# Recognition of a Pseudomonas phage tail assembly protein by a minibinder

The starting design is a helical minibinder of 93 residues: SRKKLKRLKKRLIKKMKKQLKEFKKIFKKQGDKEKLKEVKEMKKKVKQMEKTGYISAIKAAAFYNLAYAANPKAAKTFLEDYGEILDLEMELR

Its target is a phage tail assembly protein from Pseudomonas, or possibly one domain of it: MPQDINKIPEWLTITADSATIKLSKIVKVNQIETDQLTMRSPTVREVRAATKAAPDDEEQSEMILFASLTDAGQNDLGELSVRDYKRLQAAYFRLVREDRV

The two are predicted to dock like this:
Amino acid sequence: MPQDINKIPEWLTITADSATIKLSKIVKVNQIETDQLTMRSPTVREVRAATKAAPDDEEQSEMILFASLTDAGQNDLGELSVRDYKRLQAAYFRLVREDRV
Amino acid sequence: SRKKLKRLKKRLIKKMKKQLKEFKKIFKKQGDKEKLKEVKEMKKKVKQMEKTGYISAIKAAAFYNLAYAANPKAAKTFLEDYGEILDLEMELR
């Protein structure tokens, strides 16, 4: 069932400066097994740097930014399930939307 | 299904293209040169989305914020459409 994006999913916790994403399965990040990731709110500089690093590859630009915001390796994020990667996308959107307050 | 998801994505991208034309008119009336430049850049990004079928979170958030600056009702509609796509992607995969 489509859901109102204004509702916070059970797998997501959002604070003023970060989002904690519960993953659907245990993964290895920075050589440590975990079932969650914490994503910082990006700065404008960080978004621009990631975009500039891969200007013609939006998936790669996004991966670069997410790796920085979660303090994870790009390879680690590349091994996430599609479901869990989409959770990161949803968390990012909620962190950066103008009217979240 | 995956076919429904593809159709919703194509429909959303088509709406985004149409809305950018309206945002351009609004920012022209306001004389907002920075927002006009953002609209021009977003049009290129949306054309890429149309070709690839991929809606990155970076571009979705940038579009939402641009829409919010131009017309908050358009931003709310985008939020609902994009949220539906994300929910379906997480449930189908």

All structures here are computed, and the binding outcomes are predicted from them rather than measured.

The binder engages mainly through helices 3 and 4. Its loop residue Tyr54 and the start of helix 3 face an acidic patch formed by target Glu58, Glu59 and Glu62. Both helices gather around target Phe93, and the end of helix 4 reaches target Trp11, Arg83 and Lys86. Each candidate is compared with the template, the best design so far, and all edits are to the binder.

1. The edit p.Glu89Trp replaces a helix 4 glutamate that forms a salt bridge with target Lys86. Introduce it and what you get is a predicted decline in binding. The model cannot place the tryptophan reliably, so any crowding by its large ring remains conjecture.

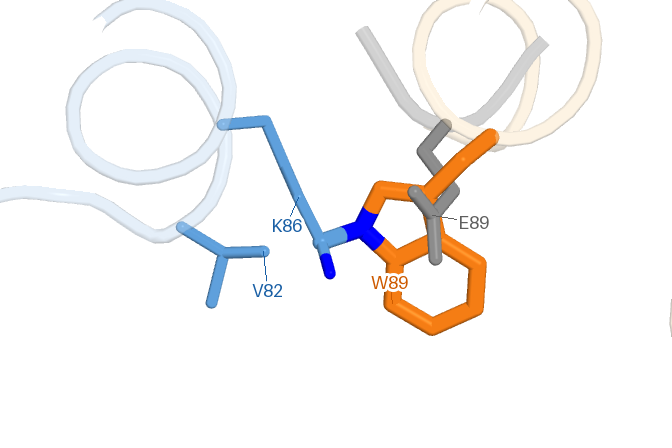
The edit p.Glu89Trp near target Val82 and Lys86, with the old side chain gray, the new one orange and target residues blue. Each close-up shows one of several predicted models, with close polar atoms joined by dashes; the description keeps to bonds found in a majority of the models.

2. In p.Leu79Gly, helix 4 gives up a leucine lying against target Ile5, Phe93 and Arg97. Upon this edit, the complex is predicted to form more readily, and the candidate becomes the template. Glycine only grazes Ile5 and Phe93, while binder Leu86 gains contact with target Gln89. Removing bulk may let the helix settle better.

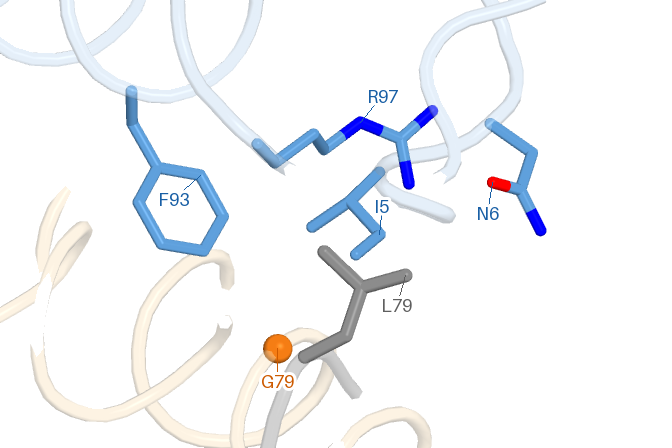
The edit p.Leu79Gly with target Ile5, Asn6, Phe93 and Arg97.

3. The edit p.Met90Asp changes a helix 4 methionine nestled among target Trp11, Arg83, Lys86 and Arg87. It is expected to weaken binding. Aspartate forms a salt bridge with Arg83 but loses the packing, which suggests that this site, although basic, rewards a long nonpolar chain.

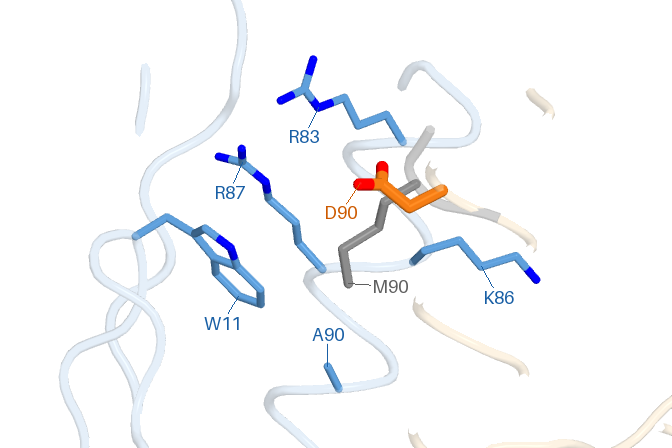
The edit p.Met90Asp among target Trp11, Arg83, Lys86 and Arg87.

4. On helix 3, p.Tyr64Glu replaces a tyrosine that touches target Ile5, Phe93 and Arg97 and hydrogen-bonds to Asp99. The predicted effect on binding is negative. Glutamate keeps the Phe93 contact and pairs with target Arg97 and Arg100. In this template, those salt bridges apparently do not repay the lost ring and hydrogen bond.

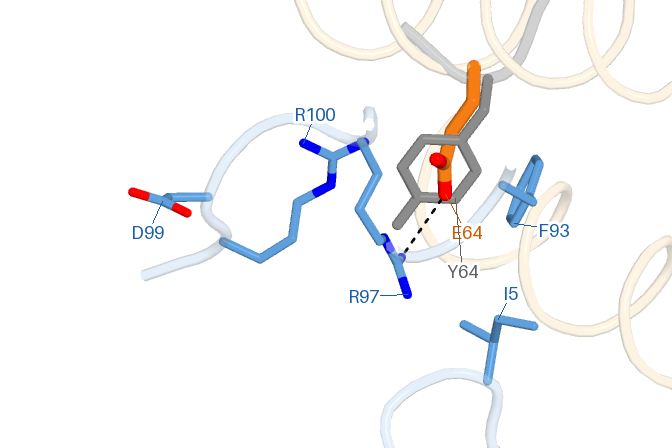
The edit p.Tyr64Glu with target Phe93, Arg97, Asp99 and Arg100.

5. The edit p.Ala60Leu enlarges a helix 3 alanine resting on target Phe93. As a result, predicted affinity is neither appreciably gained nor lost, and the template stands. Leucine only brushes the ring, and binder Phe78 loses touch with it, so the added carbons seem to bring no useful packing.

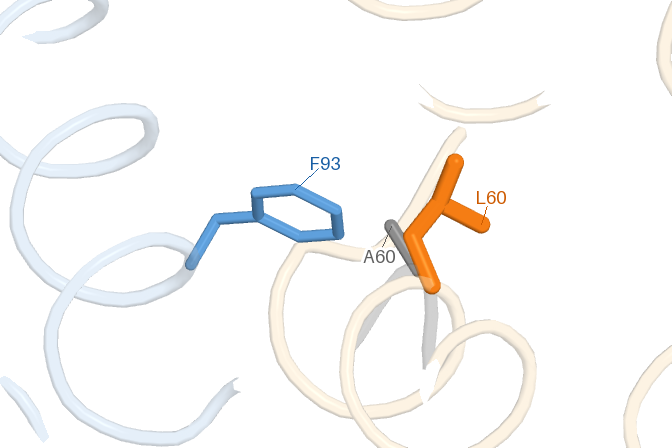
The edit p.Ala60Leu beside target Phe93.

6. In the loop before helix 3, p.Ser56Lys replaces a serine hydrogen-bonded to target Glu58. If it is applied, binding is predicted to go down sharply. Lysine has no dependable modelled position. Its charge should suit the acidic patch, so size may be the obstacle.

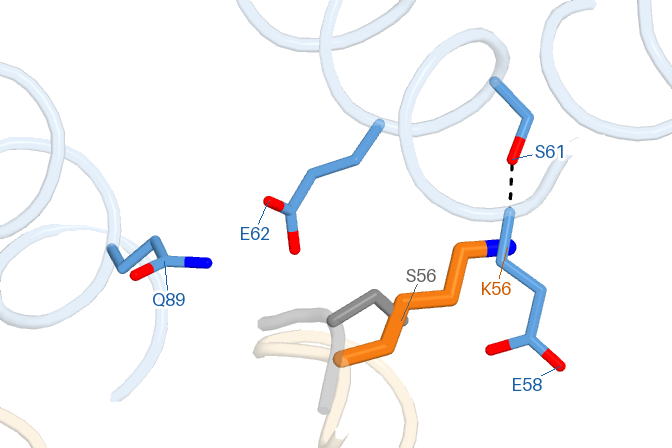
The edit p.Ser56Lys near target Glu58, Ser61, Glu62 and Gln89.

7. The edit p.Arg93Asn alters the binder's terminal residue, whose positive charge lies near that of target Arg83. Introduce it and what you get is a predicted improvement in binding, which is carried forward. Asparagine rests against target Val82, and relief of charge repulsion is the likely benefit.

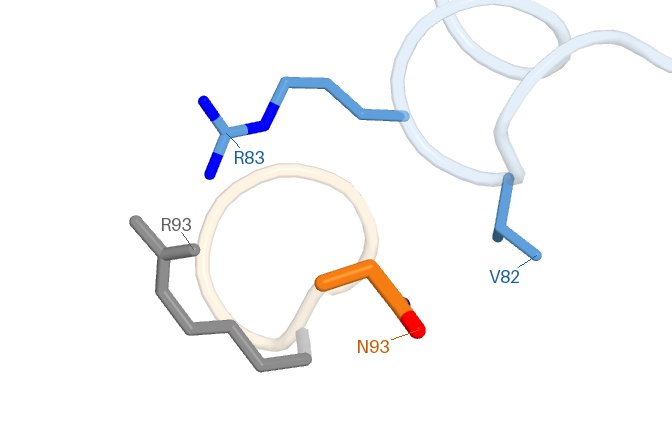
The edit p.Arg93Asn with target Val82 and Arg83.

8. The pair p.Ser56Phe/p.Tyr64Met changes the loop serine, now just skimming target Glu58 and Glu62, and the tyrosine contacting target Phe93, Arg97 and Asp99. Upon these edits, the complex is predicted to form far less readily. Phenylalanine lies against the acidic patch, methionine meets target Phe93, Val96 and Arg97, and the binder shifts, losing the hydrogen bond from its Tyr54 to target Glu62. Crowding at the loop is plausible, but neither edit can be blamed alone.

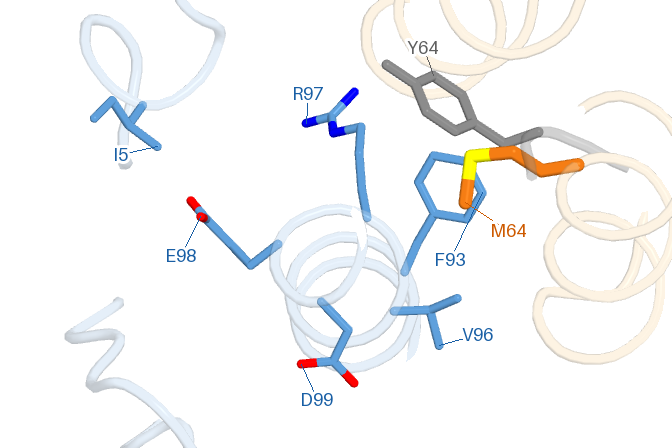
The edit p.Tyr64Met with target Phe93, Val96, Arg97 and Asp99.

9. The edit p.Asn93Asp puts a negative charge on the terminal residue, which touches target Val82. It is expected to leave binding about as is, so asparagine stays. Aspartate adds contact with target Arg83 and a hydrogen bond to its backbone. Avoiding a positive charge here seems to matter more than supplying a negative one.

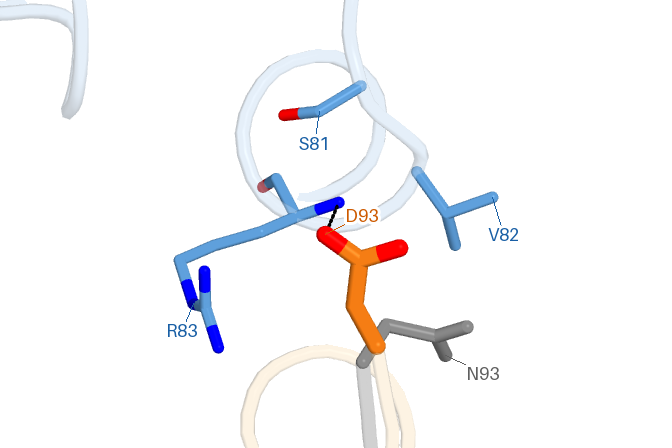
The edit p.Asn93Asp beside target Ser81, Val82 and Arg83.

10. On helix 4, p.Gly83Leu adds a side chain where glycine makes no consistent target contact. The predicted effect on binding is positive, and the template takes up the edit. Leucine reaches target Gln3, Ile5, Ala90 and Phe93. It probably fills a largely nonpolar gap and may also steady the helix.

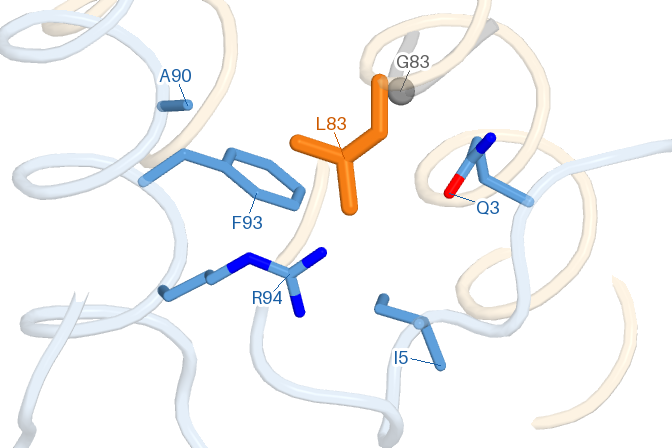
The edit p.Gly83Leu among target Gln3, Ile5, Ala90 and Phe93.

11. The edit p.Ala57Gln lengthens a helix 3 alanine that sits against target Gln89 and Tyr92 and hydrogen-bonds through its backbone to target Glu62. As a result, much predicted affinity is lost. Glutamine keeps these contacts and adds target Phe66 and Phe93. The contacts alone do not explain the loss, though confining a polar amide among aromatic rings could be costly.

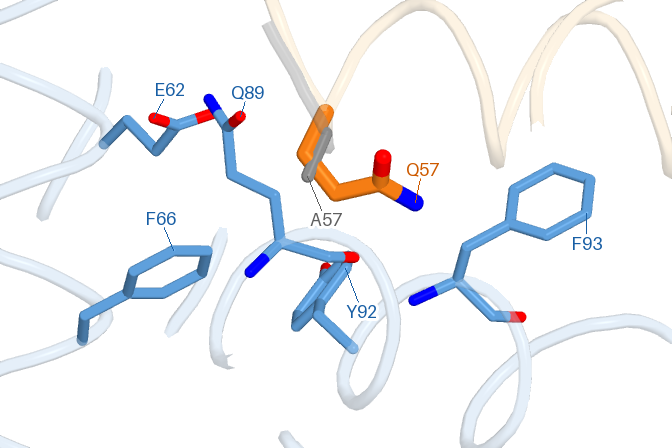
The edit p.Ala57Gln among target Glu62, Phe66, Gln89, Tyr92 and Phe93.

12. With p.Ala57Thr, the same alanine, beside target Glu62, Gln89 and Tyr92, becomes a branched residue. If this is applied, modelled binding goes down. Threonine hydrogen-bonds to Glu62 and Gln89, while binder Tyr54 loses its own bond to Gln89. Even modest polar bulk appears to disturb this network.

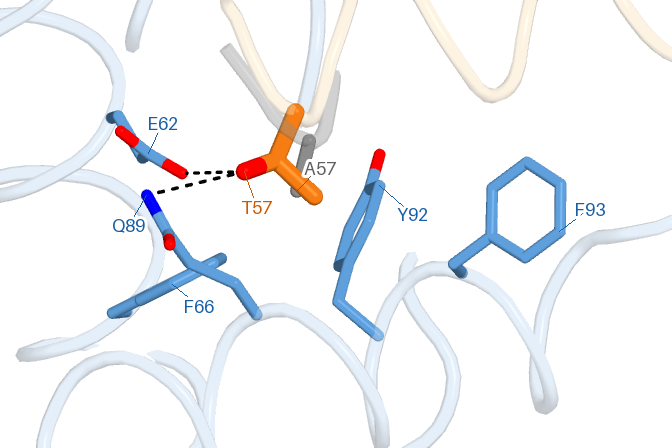
The edit p.Ala57Thr with target Glu62, Phe66, Gln89 and Tyr92.

13. The edit p.Asn65Ile removes a helix 3 amide that hydrogen-bonds to the target backbone at Val96 and Glu98. Introduce it and what you get is no clear shift in predicted binding, and no new template. Isoleucine touches target Val96 and Arg100, perhaps trading hydrogen bonds for packing of similar worth.

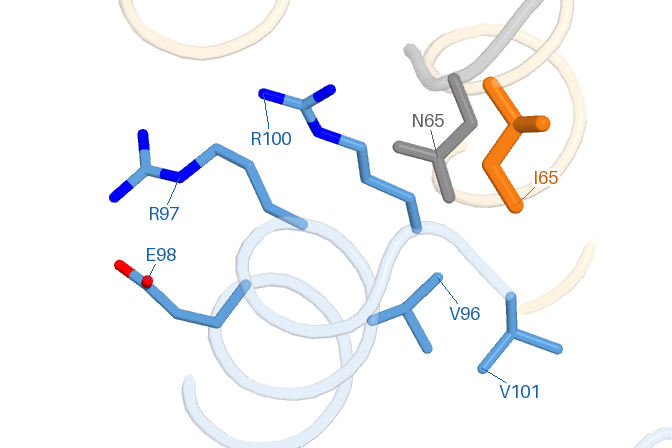
The edit p.Asn65Ile near target Val96, Glu98 and Arg100.

14. In p.Met90Ile, a branched chain replaces the methionine contacting target Trp11, Arg83, Lys86 and Arg87. Upon this edit, the complex is predicted to form less readily. Isoleucine keeps the same neighbors, but the backbone hydrogen bond to Arg83 disappears. Methionine's flexible shape probably matters along with its nonpolar character.

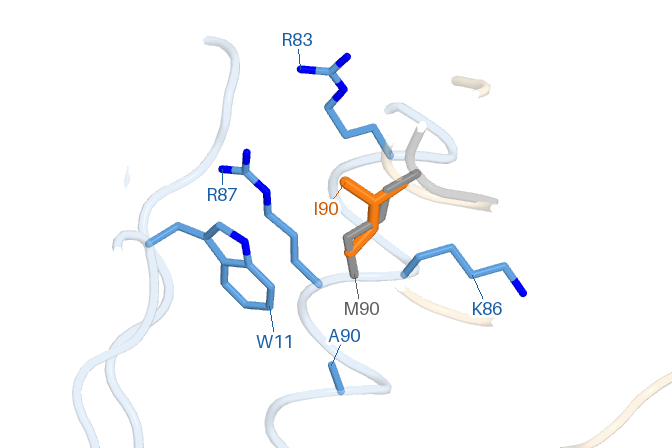
The edit p.Met90Ile among target Trp11, Arg83, Lys86 and Arg87.

15. The pair p.Ala57His/p.Glu89Tyr replaces the alanine beside target Glu62, Gln89 and Tyr92 and the glutamate paired with target Lys86. It is expected to weaken binding greatly. Histidine hydrogen-bonds to Gln89 but lacks the backbone bond to Glu62, and binder Tyr54 loses its bonds to both. The new tyrosine touches Lys86 without a salt bridge. Bulk at either position could contribute.

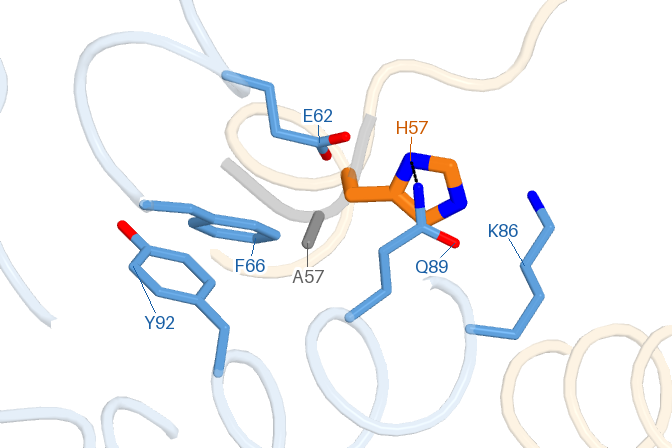
The edit p.Ala57His with target Glu62, Phe66, Gln89 and Tyr92.

16. On helix 3, p.Lys59Ala/p.Tyr64Glu replaces a lysine paired with target Glu58 and the tyrosine contacting target Ile5, Phe93, Arg97 and Asp99. As a result, predicted affinity is gained, and both edits enter the template. Alanine scarcely reaches Glu58, but binder Lys45 takes over the salt bridge, while the new glutamate pairs with Arg97 and touches Phe93. Since p.Tyr64Glu alone fares worse in candidate 4, its value seems to depend on its partner or on the intervening edits.

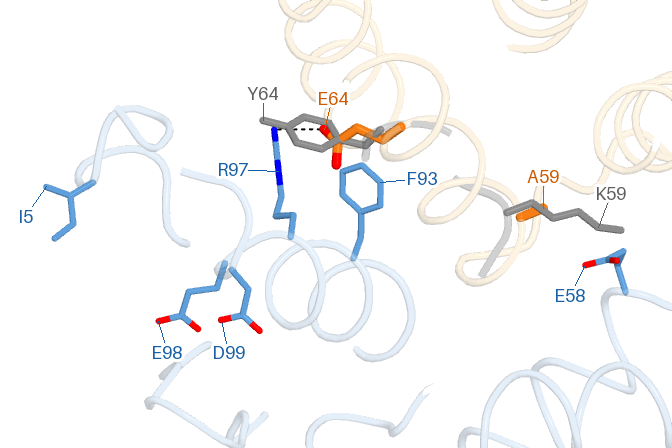
The edits p.Lys59Ala/p.Tyr64Glu with target Glu58, Phe93, Arg97 and Asp99.

17. The edit p.Phe78Leu removes a helix 4 ring that leans on target Phe93. The predicted effect on binding is about neutral, and the template is retained. Leucine makes no lasting target contact, but binder Ala61 now meets Phe93 and may compensate.

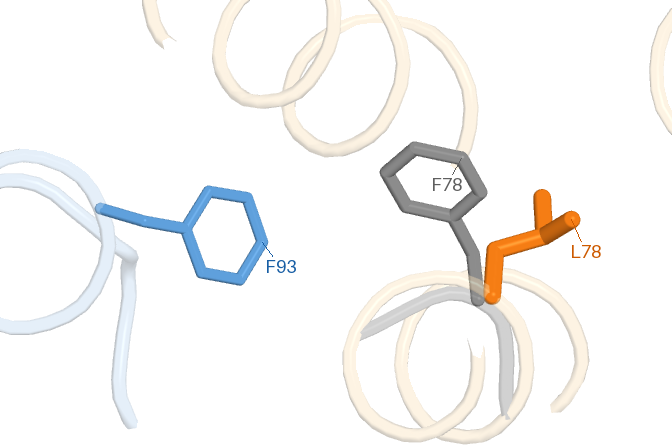
The edit p.Phe78Leu near target Phe93.

18. The edit p.Glu89Ser shortens the helix 4 residue paired with target Lys86. If it is applied, predicted binding stays roughly flat, and glutamate is kept. Serine still touches Lys86, suggesting that the salt bridge is dispensable and that tryptophan's difficulty here is bulk.

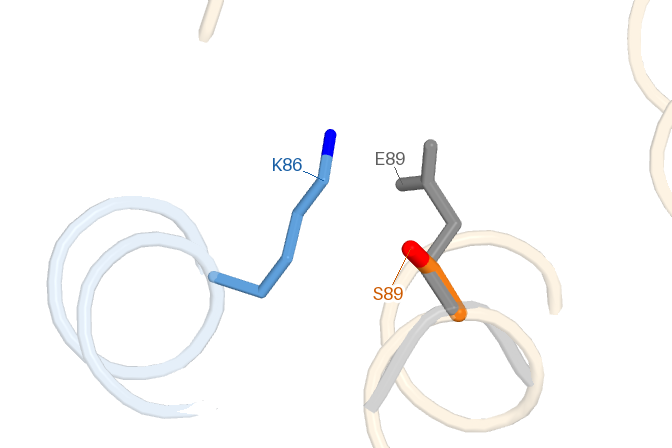
The edit p.Glu89Ser beside target Lys86.

The best design overall is candidate 16, which carries p.Lys59Ala/p.Tyr64Glu/p.Leu79Gly/p.Gly83Leu/p.Arg93Asn. It is predicted to bind far better than the starting design, and its interface is modelled with confidence.

Its sequence is: SRKKLKRLKKRLIKKMKKQLKEFKKIFKKQGDKEKLKEVKEMKKKVKQMEKTGYISAIAAAAFENLAYAANPKAAKTFGEDYLEILDLEMELN

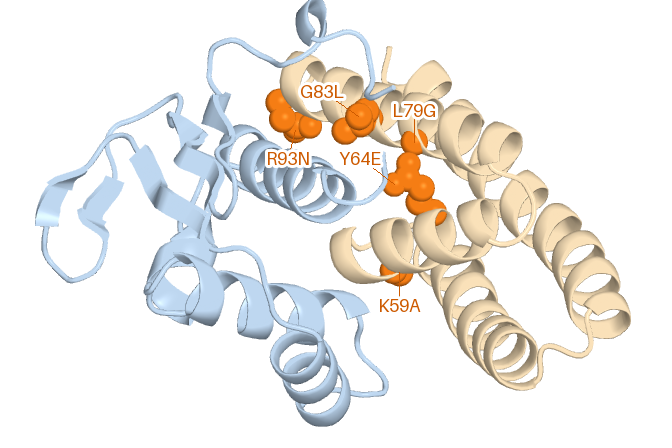
The whole final complex, with the target pale blue, the binder pale orange and side chains that differ from the start as orange spheres.

The predictions favor well-placed nonpolar cover around target Phe93 and Ala90, supplied by binder Ala60, Phe78, Tyr82, Leu83 and Leu86. Leucine helps at binder position 83, brings nothing at 60 and is bettered by glycine at 79. Near target Trp11 and Arg83, they favor flexible methionine over aspartate or isoleucine at binder position 90, and asparagine or aspartate over arginine at 93.

At the target's acidic patch, the predictions favor small residues, binder Ser56 and Ala57, with Ile58 packed alongside and Tyr54 hydrogen-bonded to target Glu62 and Gln89. Salt bridges join binder Lys45 to target Glu58 and binder Glu64 to target Arg97, although Glu64 is favored only in a design that also has Ala59. The main things to avoid are larger side chains at binder positions 56 and 57, a bulky ring at 89 and a positive charge at 93.